The target is biphenyl 2,3-dioxygenase, or possibly a single domain of it.

Target sequence: MSQTPVAKKSEIAPGTTRKVTLGNTDVLLCNVEGEIYAIEDVCTHDGGELDQGELEGERIMCPRHGAYFDVRTGAALTLPAILPVPSYEVRIEGDDIYVKV

Starting minibinder: GPTIEEVVADFLAEQEDIEEVDTYNKDYKEGESFALIFIEYENGEERYKLAYMEGGNHDVVDITKSTFDRVYDLFFN

Structure prediction before any mutation:
């Protein structure tokens, strides 16, 4: 787990995302109906960022080519995405979010 | 509509100054196909592309060398 909380759950509304940086890794926190998931903020298809994409339920869309990834697992769901994005373990303690990178 | 081979061929016909091309085609899932494309141009520049087809749509997009190599290893090696 991270040594300190990376974000507050109350500050990430359901259906929204928040980018946080942990060392050299950019992580996208995704609030899916009150559950927080963490994936690397990188589209594996072109290396660009996912944080400008729209969260639609449990899927995030890469804004450049419209590819979808499952935010719970990092799985690539639609072409042109083929490779999964890394996903990370999340722990919630009260309002504090911790992530294992 | 077009086949993945036709998508690749049409794309390559629009390119100029090609020195070398490698293509690798795959029937990926039901109704979905893709191709990896490597291009070396006469000036030594290299490009990595993914051609794909899904649900009557098709396109050719840029990918990184790392993504190209990883997809190649999964589906063609």
């Amino acid at each position: 787990m991270s040594q300190t909380p990376v974000a507050k759950k109350s500050e990430i509304a359901p259906g929204t995302t928040r980018k946080v940086t942990l060392g050299n890794t950019d992580v996208l926190l995704c609030n899916v109906e009150g559950e927080i998931y963490a994936i690397e903020d990188v589209c594996t298809h072109d290396g660009g960022e996912l944080d400008q994409g729209e969260l639609e339920g449990e899927r995030i869309m890469c804004p450049r080519h419209g590819a979808y990834f499952d935010v719970r697992t990092g799985a690539a769901l639609t072409l042109p995405a083929i490779l999964p994005v890394p996903s990370y373990e999340v722990r919630i303690e009260g309002d504090d979010i911790y992530v294992k990178v | 509509g077009p086949t993945i081979e036709e998508v690749v061929a049409d794309f390559l016909a629009e390119q100029e100054d090609i020195e070398e091309v490698d293509t690798y085609n795959k029937d990926y899932k039901e109704g979905e196909s893709f191709a990896l494309i490597f291009i070396e141009y006469e000036n030594g520049e290299e490009r990595y592309k993914l051609a794909y087809m899904e649900g009557g749509n098709h396109d050719v997009v840029d990918i990184t060398k790392s993504t190209f190599d990883r997809v190649y290893d999964l589906f063609f090696n």

All structures and binding outcomes here are predictions from modelling, not measurements.

The first variant put E54Q/R70I/L74W into the starting binder, the initial baseline. E54, on strand 3, had grazed the target's T78 and L79, while on helix 2, R70 had rested against the target's L83 and L74 had brushed it. The modelled interaction got much weaker. Q54 met target L79, I70 kept L83, and W74 reached L83 and P84, so the contacts do not explain the loss.

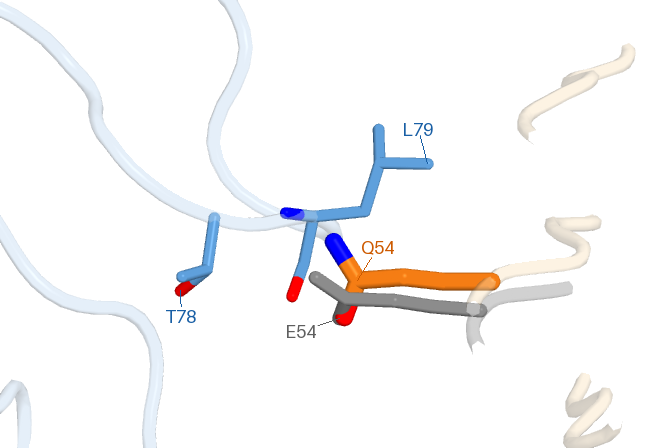
Binder mutation E54Q beside target T78 and L79, with the old side chain gray, the new one orange and target residues blue. Dashes in these pictures mark polar contacts in a single prediction; a bond that most other predictions lack is treated as absent in the text.

E32D/S33K/F75R changed binder strand 2, where E32 lay against target L79 and S33 skimmed it, and helix 2, where F75 covered target I82. This variant came out behind in the prediction. D32 and R75 hardly reached their partners, and binder T67 lost target L83. Thinner cover of these nonpolar residues may have outweighed a new hydrogen bond from binder E54 to the target's L79 backbone.

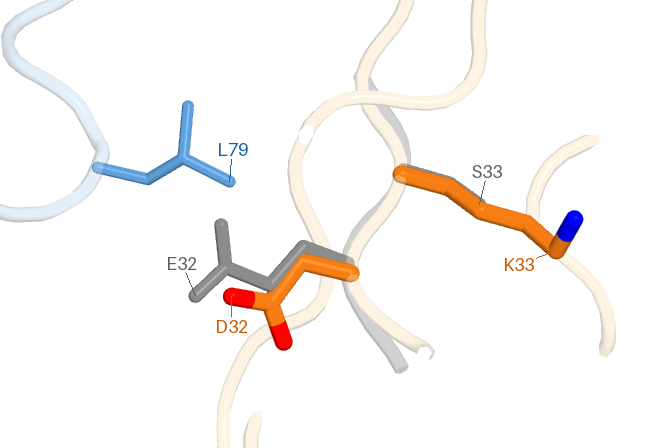
E32D and S33K near target L79.

In Y28F/E32R/D62L, the binder's Y28 (strand 1) had contacted target L79 and I82, E32 had met L79, and D62 (strand 4) had grazed H45 and D46. The predicted interaction weakened. F28 only brushed target L79, R32 shifted to a faint contact with L77, and L62 added nothing. The binder's E54 hydrogen bond reappeared, but again probably could not offset looser packing.

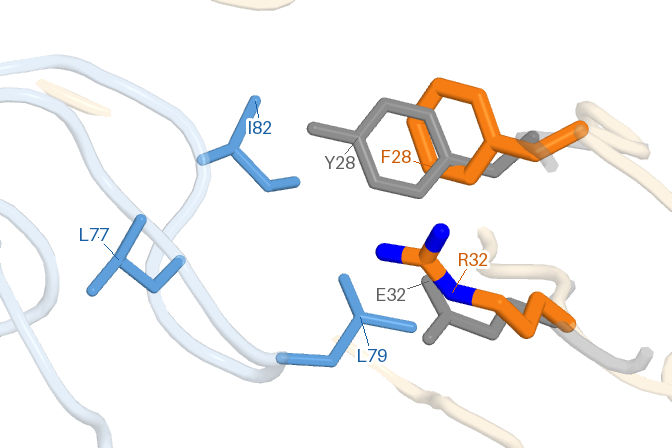
Y28F and E32R with target L77, L79 and I82.

F34I/Y52V/V61T spanned binder strands 2 to 4. F34 had touched target I82, Y52 had touched L79 and P80, and V61 had touched H65 and P80. The modelled interaction got stronger, and this variant became the baseline. I34 reached both target L79 and I82, V52 kept the tyrosine's partners, and T61 lay against H45 and H65, hydrogen-bonding to H45. Threonine offers a hydroxyl in a valine-sized side chain, which plausibly suits histidine neighbors, though any of the mutations may have contributed.

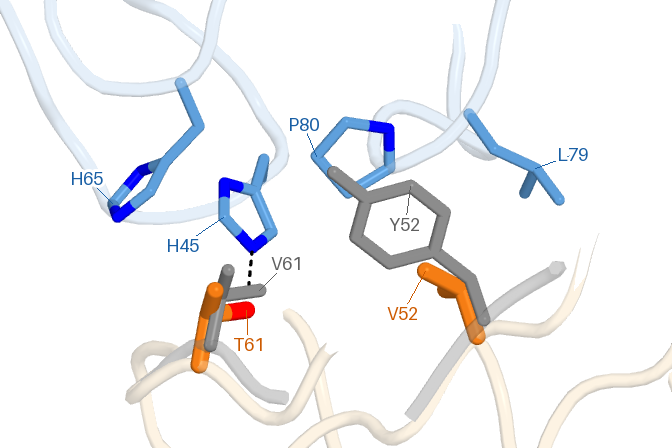
V61T and Y52V among target H45, H65, L79 and P80.

R70Q/V71I/F75L altered binder helix 2, where R70 met target L83, V71 met I82 and L83, and F75 met I82. The prediction was essentially unchanged, so the baseline stayed. Q70 and I71 kept the same partners, while L75 only skimmed target I82. Binder T64 lost target D46, and binder T67 lost its hydrogen bond to the target's T44 backbone, with no evident net cost.

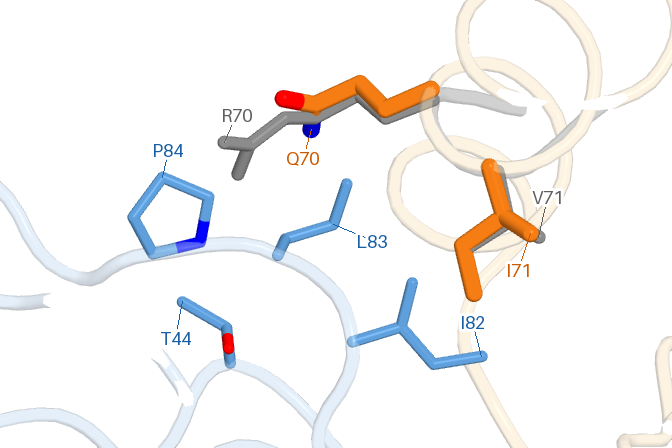
V71I and R70Q with target T44, I82, L83 and P84.

On the same helix came T67W/L74A/F75V. Binder T67 had hydrogen-bonded to the target's T44 backbone and touched H45 and L83; L74 had grazed L83, and F75 had covered I82. The variant scored far below the baseline, with no reliable binding pose modelled. Tryptophan removes the hydroxyl and may crowd this site, while the smaller replacements may have weakened the helix's packing.

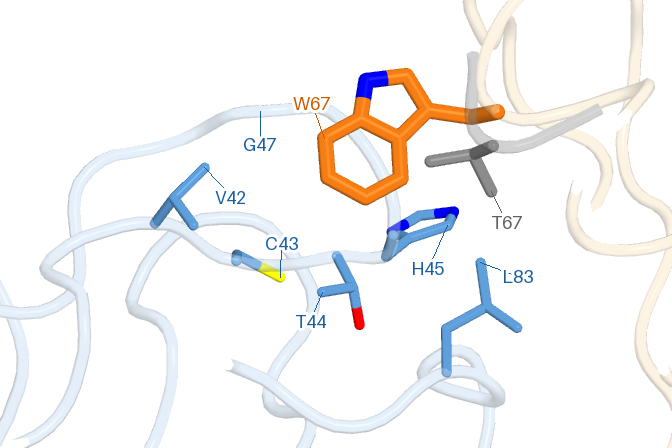
T67W beside target V42, C43, T44, H45, G47 and L83.

L50I/M53V/T61V involved binder L50, which sat against target P80 and I82 from strand 3, M53, which brushed L79, and T61, the partner of H45. Predicted binding fell sharply, and the binder could not be placed with confidence. Valine cannot make threonine's hydrogen bond, but the starting design had docked with V61, so the strand 3 changes probably mattered too.

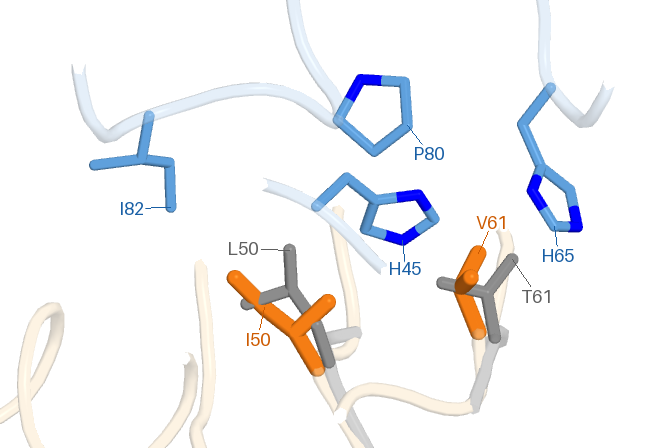
T61V and L50I laid onto the baseline's pose, with target H45, H65, P80 and I82.

E32L/I34V/F75W replaced the binder residues facing target L79 (E32), I82 (F75) or both (I34). It came out far behind in the prediction, without a dependable pose. All the replacements were hydrophobic, which suggests that this patch needs a fitting shape as well as nonpolar chemistry.

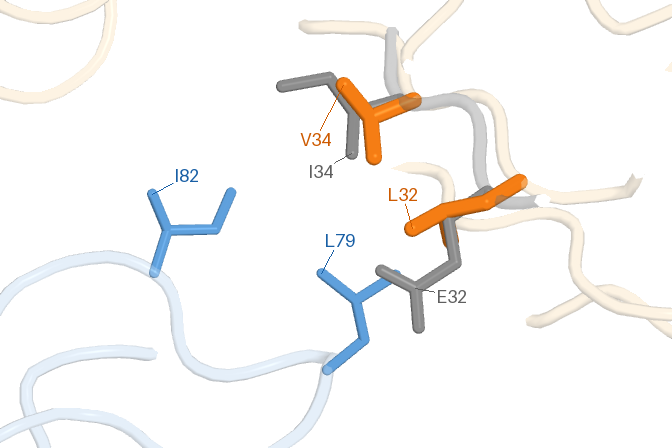
E32L and I34V laid onto the baseline's pose, with target L79 and I82.

With G31D/V52W/T61V, the binder changed at G31, a loop residue without steady target contact, at V52, against target L79 and P80, and at T61, bonded to H45. The modelled interaction got weaker. D31 stayed clear of the target and W52 kept valine's partners, but V61 exchanged target H45 for P80, and binder F75 lost target I82. The missing hydrogen bond is one plausible cause, and tryptophan's bulk another.

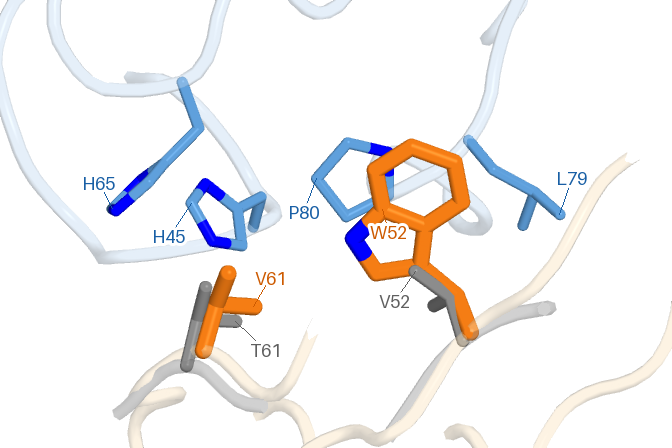
T61V and V52W with target H45, H65, L79 and P80.

Before D62Y/T67S/F75L, binder D62 had only grazed target H45 and D46, T67 had bonded to the T44 backbone and touched H45 and L83, and F75 had covered I82. This variant scored above the baseline and replaced it. Y62 lay against target D46 and hydrogen-bonded to H45 through backbone, while binder T64 gained a backbone-to-backbone bond with H45. S67 kept the bond to target T44 with less packing, and L75 just brushed I82. Removing a negative charge beside target D46 and fitting a smaller hydroxyl residue at 67 may have let the backbones settle together.

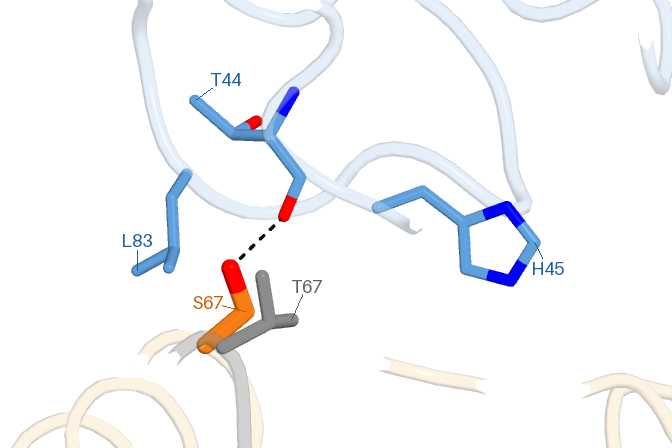
T67S with target T44, H45 and L83.

Y28T/T61Q/V71W changed binder Y28, against target L79 and I82, T61, against H45 and H65, and V71, against I82 and L83. The predicted interaction was much weaker, and no trustworthy pose emerged. Threonine likely lacked tyrosine's reach, while glutamine and tryptophan may have overfilled sites suited to compact residues.

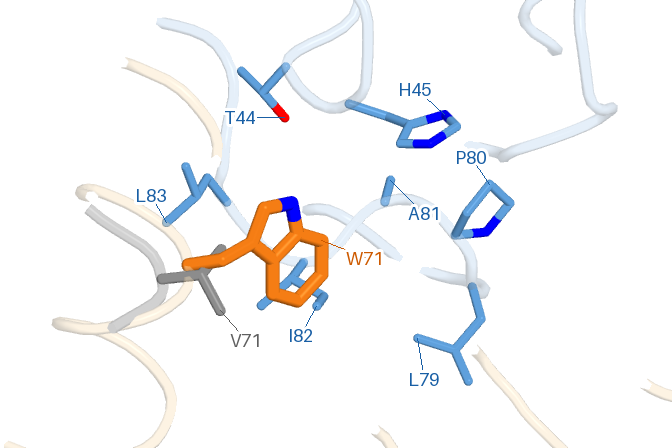
V71W laid onto the baseline's pose, with target T44, H45, L79, P80, A81, I82 and L83.

E32P/L50M/V71A took away binder side chains that met target L79 (E32), P80 and I82 (L50), and I82 and L83 (V71). In the prediction it fell far behind, its placement uncertain. Proline can disrupt a strand, methionine is more flexible than leucine, and alanine covers less than valine; any could be responsible.

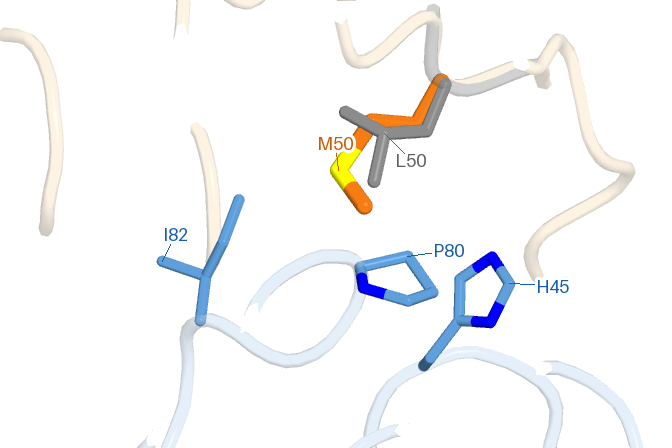
L50M laid onto the baseline's pose, with target H45, P80 and I82.

N57R/Y62D/Y72F paired changes at binder N57 and Y72, neither steadily touching the target, with reversal of Y62, the partner of target H45 and D46. The modelled interaction weakened greatly. R57 and F72 remained off the interface, D62 only skimmed target D46, and binder positions 62 and 64 both lost their hydrogen bonds to target H45. T64 also lost target D46. This points to position 62, perhaps through repulsion between aspartates, although indirect effects of the other mutations remain possible.

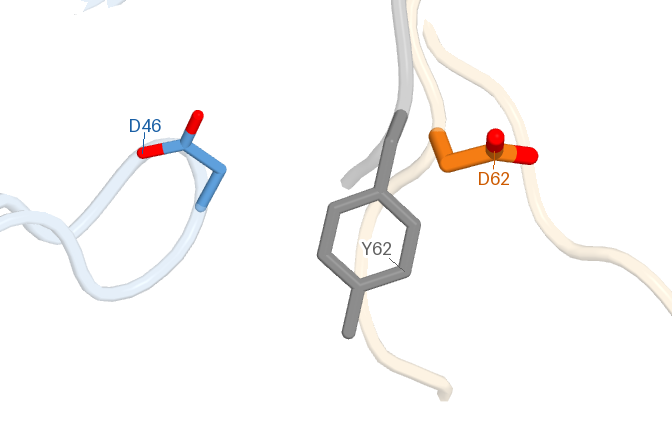
Y62D beside target D46.

S67A/V71Q/L75G returned to binder helix 2, where S67 bonded to the target's T44 backbone, V71 met I82 and L83, and L75 brushed I82. It scored well below the baseline and gave no credible pose. Losing the hydroxyl, putting an amide against nonpolar residues and introducing helix-destabilizing glycine could each have hurt.

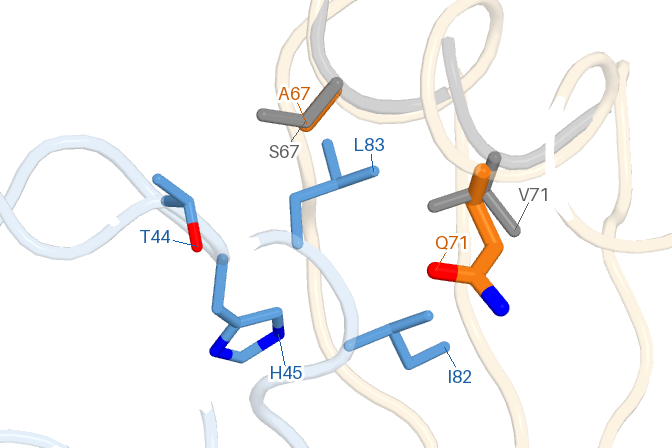
V71Q and S67A laid onto the baseline's pose, with target T44, H45, I82 and L83.

V52I/T61N/S67L altered binder V52, against target L79 and P80, along with T61 and S67, hydrogen-bonded to target H45 and T44 respectively. Predicted binding got far weaker, leaving the pose unresolved. Leucine has no side-chain hydrogen-bonding group, and asparagine may not reproduce threonine's geometry.

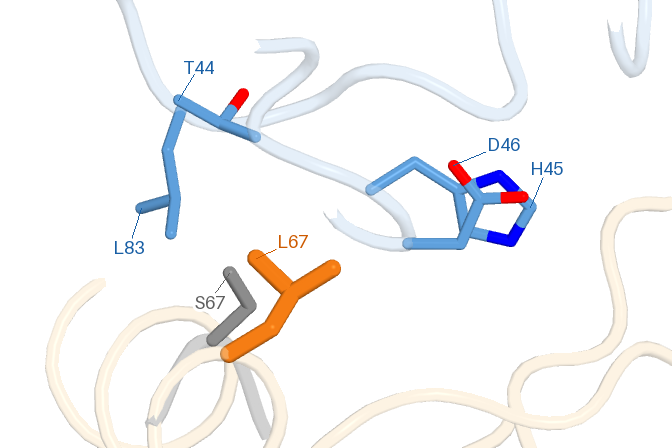
S67L laid onto the baseline's pose, with target T44, H45, D46 and L83.

In Y28L/I63M/S67A, binder Y28 had covered target L79 and I82, loop residue I63 had met H45, and S67 had bonded to T44. The variant came out far behind in the prediction. L28 merely grazed target L79, and A67 touched H45 without bonding to T44. M63 kept target H45, which binder L50 gained and T61 no longer packed against. The lost ring and hydroxyl probably outweighed the added nonpolar contacts.

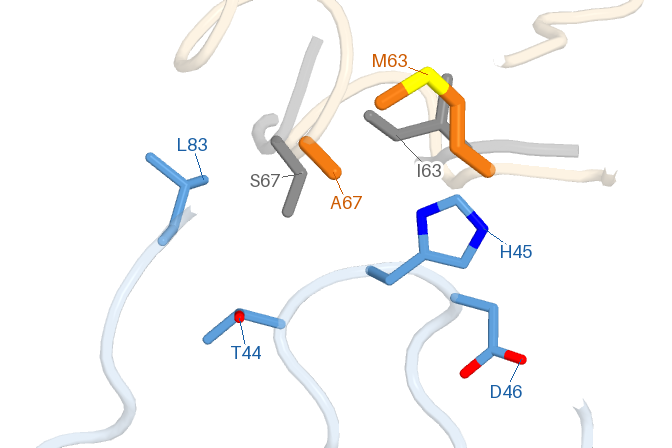
S67A and I63M with target T44, H45, D46 and L83.

The best design carried F34I/Y52V/V61T and D62Y/T67S/F75L, and scored above the start with a confidently modelled interface.

Final sequence: GPTIEEVVADFLAEQEDIEEVDTYNKDYKEGESIALIFIEYENGEERYKLAVMEGGNHDVTYITKSSFDRVYDLLFN

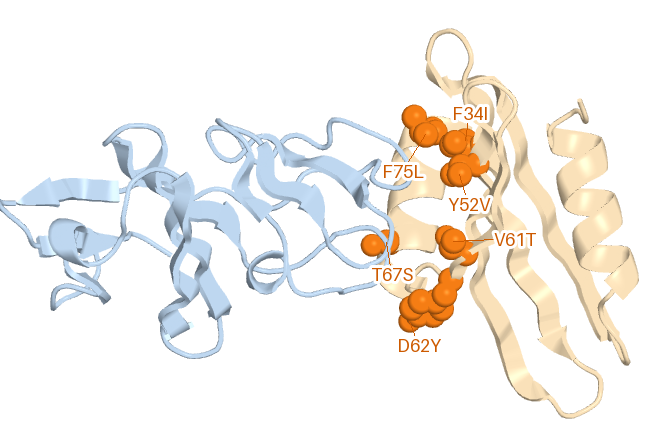
The final complex, with the target pale blue, the binder pale orange and side chains that differ from the start as orange spheres.

Because mutations came in groups, the preferences at single positions are inferences. Over the target's nonpolar L79, P80, I82 and L83, the predictions favor close-fitting cover from binder Y28, I34, L50, V52 and a small branched residue at 71, with the long side chains of E32 and R70 alongside. At the target's T44, H45, D46 and H65, they favor small hydroxyl residues at binder positions 61 and 67, tyrosine rather than aspartate at 62, and I63 and T64 close against the target loop, allowing backbone hydrogen bonds to H45. They disfavor losing those hydroxyls, replacing Y28, or forcing in tryptophan, which left every variant carrying it behind, even when it added contacts.